# Replacements in a nanobody designed against a muconolactone isomerase domain

The target was a muconolactone isomerase domain-containing protein from Bacteroidota.

Target sequence: MKRIIVDIVSNLDAIPNLQDLLPLEFAASLALKEKGVLENLFTKEDRMGAVLIFQDLELEQAKDAVSKLPLFDYFEKVEYFEVSKHF

Starting nanobody, numbered sequentially rather than by an antibody scheme: QVQLQESGGGLVQAGGSLRLSCAASGNIDSIFIMGWYRQAPGKERELVASIILDLGSNYADSVKGRFTISRDNAKNTVYLQMNSLKPEDTAVYYCAAKRLSPEVNTLKGEDDVDYWGQGTQVTVSS

Predicted starting complex, target first:
Amino acid sequence: MKRIIVDIVSNLDAIPNLQDLLPLEFAASLALKEKGVLENLFTKEDRMGAVLIFQDLELEQAKDAVSKLPLFDYFEKVEYFEVSKHF
Amino acid sequence: QVQLQESGGGLVQAGGSLRLSCAASGNIDSIFIMGWYRQAPGKERELVASIILDLGSNYADSVKGRFTISRDNAKNTVYLQMNSLKPEDTAVYYCAAKRLSPEVNTLKGEDDVDYWGQGTQVTVSS
């Protein structure tokens, strides 16, 4: 099954008002999960970003969804990998 | 169902320190915010500190610089390190947890809390 892995690089410690923005970011992510297009959200242990796994959408739709995330302006780098899930 | 178990309370002299722990068990996968409330005799329960996952923390003005909240995801445990304790910190301290939802994802009042611990007494003598 097709997936899109998104590798987000950001320095969480450099984000002003992180405590105010995190609820908005996770609410937006939960909305994507409830639509059935976001399978997983991971935060990196080194606090340098996140990994998203999308399903049931095309690459341009994934880019659009990521561009609308509340923290998008603080993403230093975003990489997209189209992959096949086997299990 | 989530169970929260506090520990670490007790009697301490003013200026001293205590570390409270709260272990979460049960269906904890969607627990988004954990925190500590306290209630002194005759007063309303008030938020002391909260932490979103292990990422962002918030504090009541009365404890800023003295208390530190942290969360160990591997142990599903939240901690409150309480330094420079004052008699005014005397209260029952309650662990609180909130699940991620699409609408309200903050801890502000008691009504925001999904799960409570049973409380642990902290007494600061002068």

All structures here were computer models, and their effects on binding were predicted, not measured.

## F32L and I52V

Let's begin with two replacements made together. The nanobody's F32, in CDR1, rested against target P23 and F26, and its I52, in CDR2, against target L22 and P23. The mutant ranked about level with the starting design, which remained the parent sequence. L32 and V52 reached the same partners, so this greasy patch apparently tolerated somewhat smaller hydrophobic side chains.

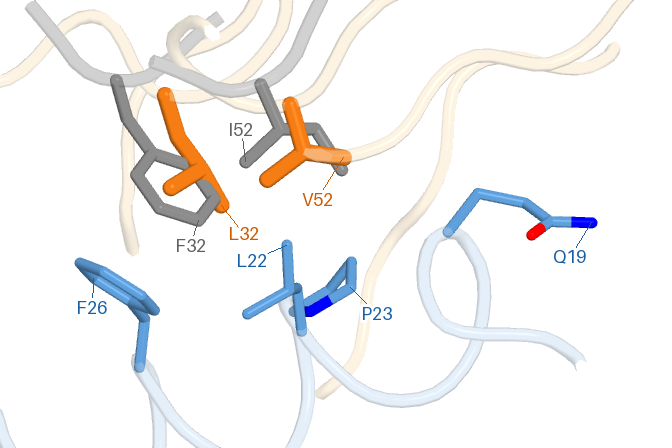
F32L and I52V near target Q19, L22, P23 and F26, with old side chains in gray, new ones in orange and target residues in blue. These views use one predicted model apiece and draw its polar contacts as dashes; some don't hold up in repeat predictions, and the text doesn't count them.

## S57T and L100P

In CDR2, S57 only grazed target Q19, while L100 in CDR3 lay against target F26 and L30. With both replaced, predicted affinity was lower, and the pair was dropped. The mutant had no reliable modelled pose. Losing leucine's hydrophobic reach was a plausible cause, but this mutant alone could not separate the two replacements.

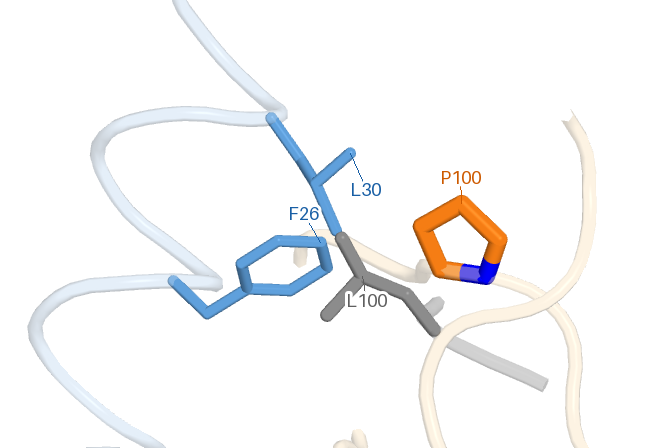
L100P beside target F26 and L30.

## G56V

G56, in CDR2, had no side chain and made only glancing contact with target L22. Valine here was computed to be highly favorable, and the mutant became the parent sequence. V56 settled against L18 and Q19 on a target helix. The likely explanation was that its compact, branched side chain covered surface that glycine had left open, perhaps steadying the loop too.

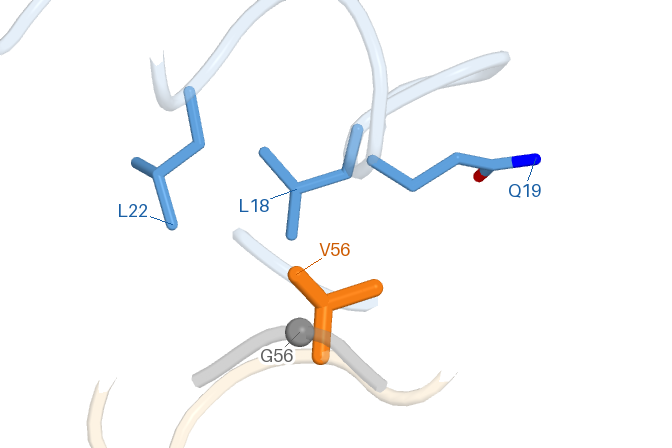
G56V with target L18, Q19 and L22.

## L55Q

Next door, the nanobody's L55 nestled against target L12 and L22, and its backbone formed a hydrogen bond to target R47. The glutamine mutant ranked far worse and was discarded. Q55 touched L12 and R47, but both the L22 contact and the hydrogen bond were gone. A polar amide was probably a poor substitute for leucine between two target leucines.

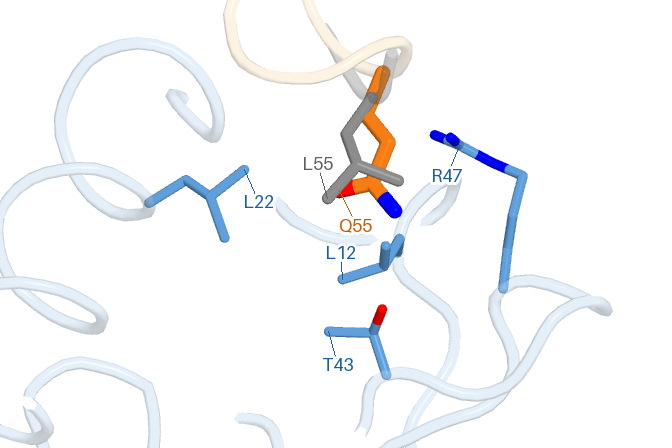
L55Q among target L12, L22, T43 and R47.

## F32N

Back in CDR1, the ring of F32 lay on target P23 and F26. Predicted affinity was much lower with asparagine, so the parent sequence kept phenylalanine. N32 held no steady contact with the target. Elsewhere, the nanobody's I52 traded target Q19 for F26, and its L55 picked up target F26 and T43. That rearrangement apparently could not compensate for a short, polar residue leaving the hydrophobic patch.

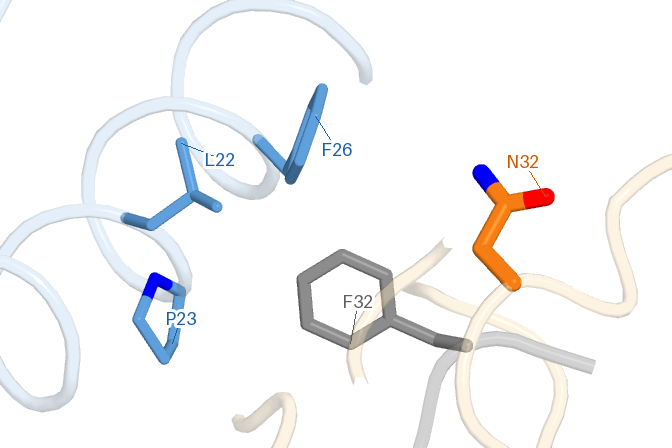
F32N near target L22, P23 and F26.

## L55F

What about an aromatic ring in place of L55, the CDR2 leucine that touched target L12 and L22 and hydrogen-bonded to R47 through its backbone? This mutant was expected to be a much weaker binder, and leucine stayed. F55 kept all those interactions and added packing against target T43 and R47, although the nanobody's I52 lost target Q19. The contacts did not readily explain so large a penalty. Perhaps the site needed leucine's shape as well as its hydrophobicity.

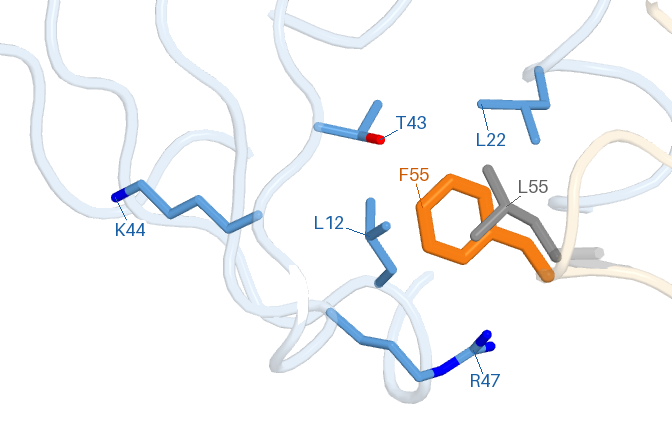
L55F with target L12, L22, T43, K44 and R47.

## L100P

Here the replacement of L100, the CDR3 partner of target F26 and L30, was made alone. It was computed to be strongly unfavorable and was not kept. Again the complex could not be modelled with confidence, and this time proline was enough to cause that. Proline shortens the side chain and restricts the backbone, so it may have both removed packing and distorted the loop.

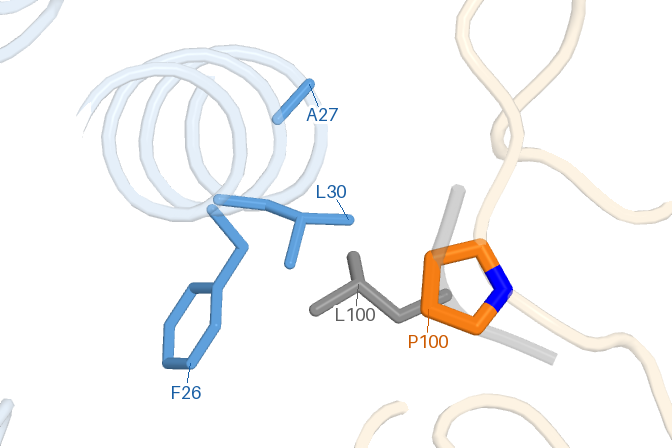
L100P, laid onto the earlier design's pose, with target F26, A27 and L30.

## I31G

I31 sat in CDR1, beside the nanobody's F32, without any persistent target contact. The glycine mutant ranked far below the parent sequence and was set aside. It gave no dependable pose, and there was no lost side-chain contact with the target to blame. One possibility was that isoleucine supported the loop that presented F32, and glycine left it too flexible.

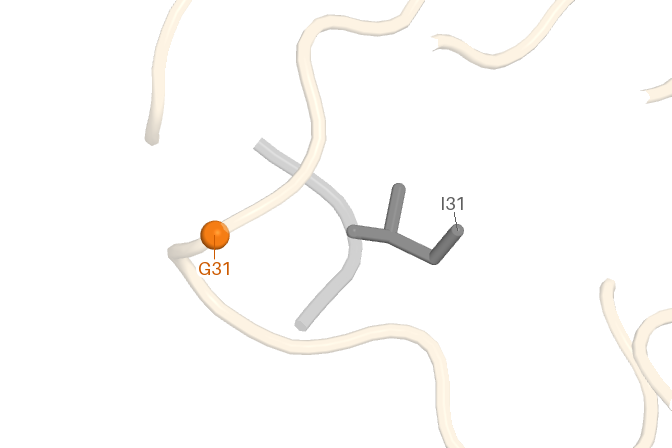
I31G, laid onto the earlier design's pose, with no target residue close enough to be drawn.

## L55T and N105Y

This mutant paired a replacement of the nanobody's L55, partner of target L12, L22 and R47, with one of N105, which brushed target P23 and A27 from CDR3. Predicted affinity was far lower, and neither was retained. The pose was too uncertain to read contacts from. Threonine, shorter and more polar than leucine, fitted the pattern of position 55 resisting change, but the bulky tyrosine could also have been responsible.

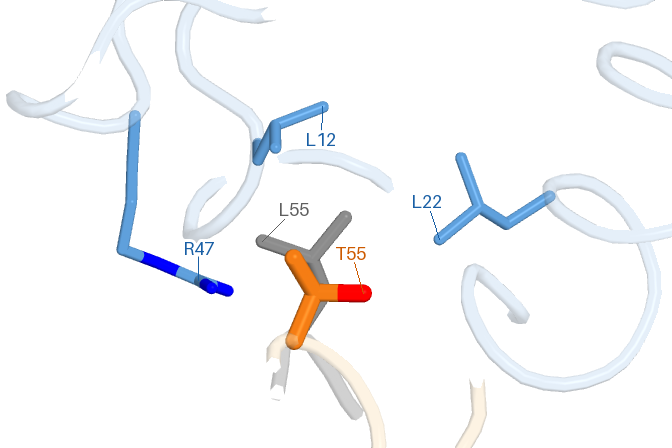
L55T near target L12, L22 and R47.

## D54N and P102T

By now D54, in CDR2, had only a faint contact with target R47, while P102 in CDR3 leaned on target L30. The double mutant was expected to be a stronger binder and took over as the parent sequence, with V56 still in place. N54 remained at the fringe of R47, whereas T102 touched target A31 as well as L30. That wider reach along the helix may have helped, though the pair alone could not tell us which replacement mattered.

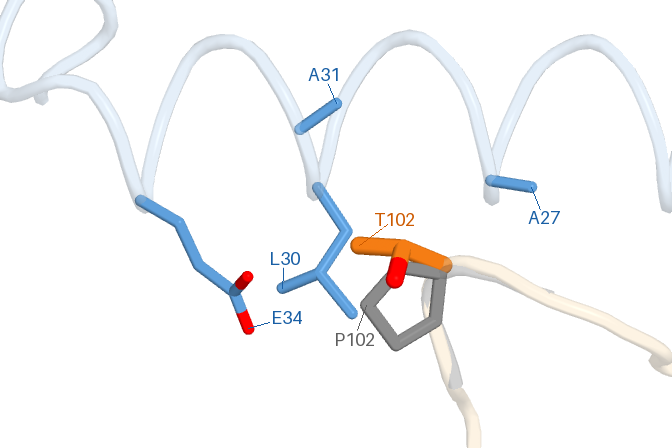
P102T with target A27, L30, A31 and E34.

## T102K

The nanobody's new T102, resting on target L30 and A31, was then changed to lysine. The result ranked worse, so threonine stayed. K102 kept both contacts and even formed a salt bridge with target E34, which left the outcome unexplained by contacts alone. An exposed ion pair may not have repaid the cost of ordering a long side chain and stripping water from the charges.

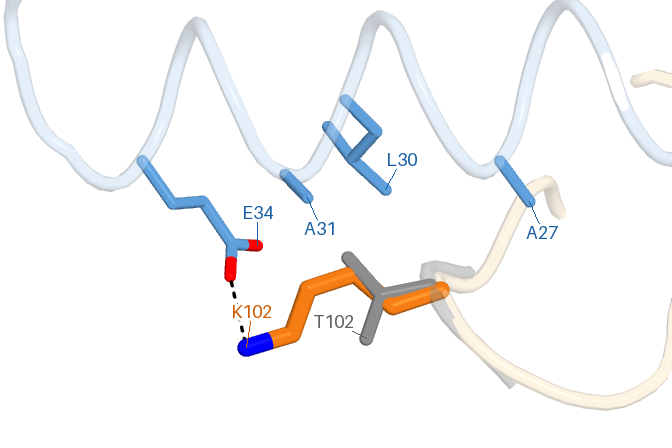
T102K with target A27, L30, A31 and E34.

## G109N

Further along CDR3, G109 made no lasting contact with the target. With asparagine, predicted affinity was higher, and this replacement joined the parent sequence. N109 made no lasting contact either. Its neighbor K108, however, gained a salt bridge with target D20, while the nanobody's V56 lost target L18. The effect was probably indirect, with the replacement favoring a loop shape that aimed the existing lysine at the aspartate.

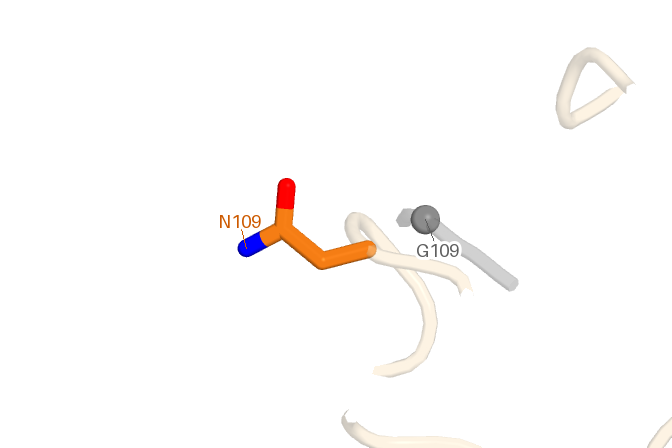
G109N, with no target residue close enough to be drawn.

## F32T

Threonine was then tried in place of F32, still the CDR1 partner of target P23 and F26. The replacement was computed to be very unfavorable and was rejected. Like asparagine, T32 failed to engage the target steadily. The nanobody's I52 again swapped target Q19 for F26, its V56 regained target L18, and its N105 hydrogen-bonded to the backbone of target P23. Taken with the tolerated leucine, this suggested that position 32 needed a sizeable nonpolar side chain, though not necessarily a ring.

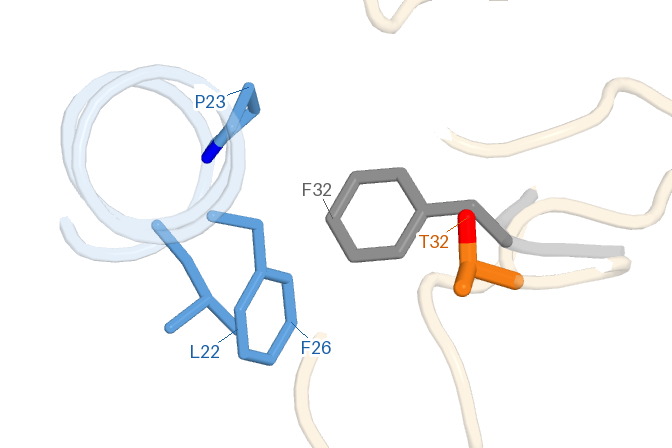
F32T near target L22, P23 and F26.

## N54D

This replacement restored the original aspartate in CDR2, where N54 only skimmed target R47. Predicted affinity was essentially unchanged, and the parent sequence kept asparagine. D54 was just as marginal to R47 despite its opposite charge, and the nanobody's V56 recovered target L18. Since position 54 seemed indifferent to the swap, P102T was the likelier source of the earlier pair's gain.

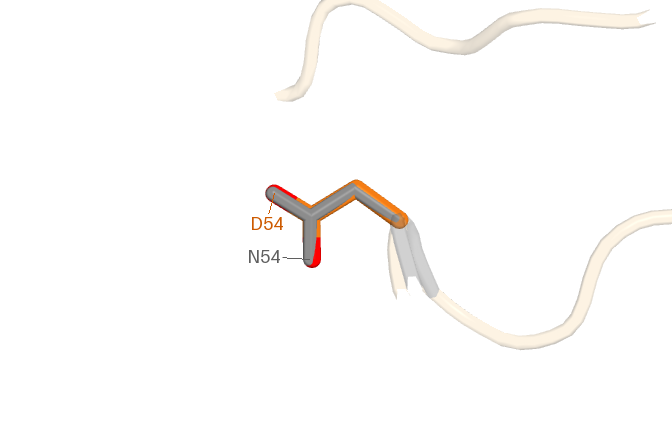
N54D, with no target residue close enough to be drawn.

## S101L

S101, between the nanobody's L100 and T102, lightly touched target A27 and L30. The leucine mutant was expected to be a weaker binder and was not carried forward. L101 touched the same residues just as lightly. The contacts offered no clear reason, but leucine may have added exposed hydrophobic bulk without finding anything to pack into.

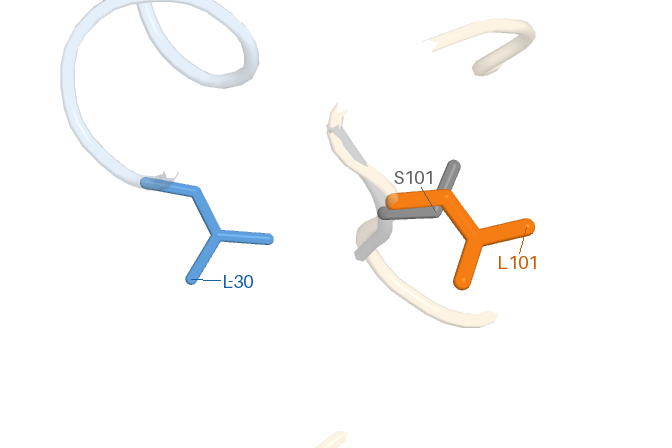
S101L beside target L30.

## L53P and N58Y

Both replacements fell in CDR2, where L53 lay against target F26 and N58 against target Q19. This mutant ranked far worse, leaving the parent sequence as it was. Y58 still met Q19, but P53 left F26 and merely grazed target T43. The nanobody's I52 moved from target Q19 to F26, and its N105 gained packing on target P23. Meanwhile, its F32 lost P23, and its L55 lost the hydrogen bond to target R47. Proline may have reshaped the loop, although tyrosine's share was not tested separately.

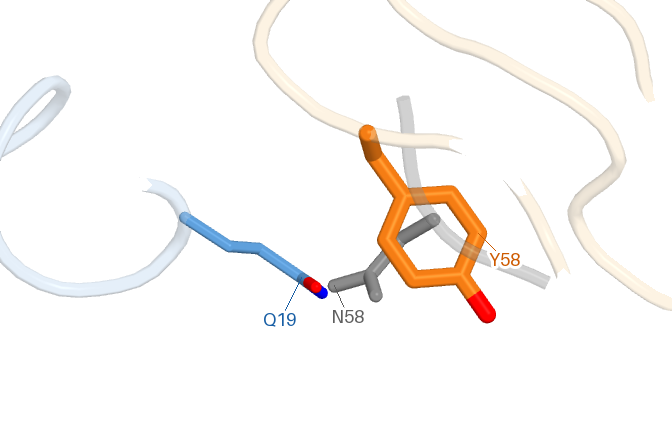
N58Y beside target Q19.

## The resulting nanobody

The best design overall carried D54N, G56V, P102T and G109N. Its predicted affinity was far higher than that of the starting design, and its interface was modelled with confidence.

Final sequence: QVQLQESGGGLVQAGGSLRLSCAASGNIDSIFIMGWYRQAPGKERELVASIILNLVSNYADSVKGRFTISRDNAKNTVYLQMNSLKPEDTAVYYCAAKRLSTEVNTLKNEDDVDYWGQGTQVTVSS

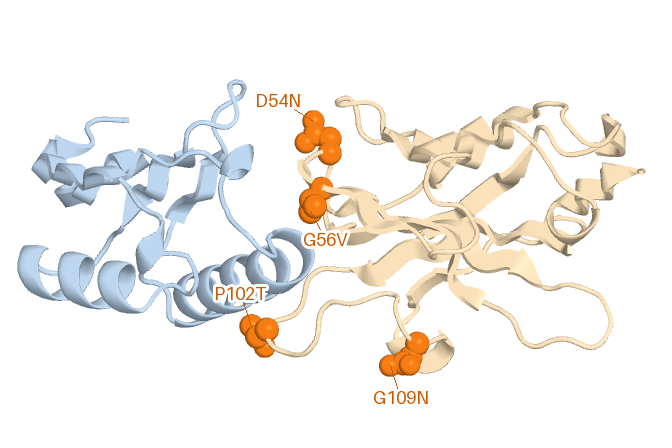
The whole final complex, with the target in pale blue, the nanobody in pale orange and side chains that differ from the start as orange spheres.

So what did this target want? The predictions favored hydrophobic cover for the helical face formed by its L22, P23, F26 and L30, supplied by the nanobody's F32, I52, L53, L55 and L100. Leucine at 32 and valine at 52 were tolerated together. Position 55 did best with leucine, which packed on target L22 while its backbone bonded to R47.

Around that core, the models preferred compact residues on the nanobody: valine at 56, alongside N58 against target Q19, and probably threonine at 102, against target L30 and A31. They also favored asparagine at 109, which came with a salt bridge from K108 to target D20. Position 54 accepted asparagine or aspartate.

The predictions argued against small polar residues at nanobody position 32, glutamine or phenylalanine at 55, glycine at 31, proline at 100 and possibly 53, leucine at 101 and lysine at 102. Above all, they favored side chains that preserved the hydrophobic core and apparently suited the loops holding it, since extra contacts alone did not ensure a better rank.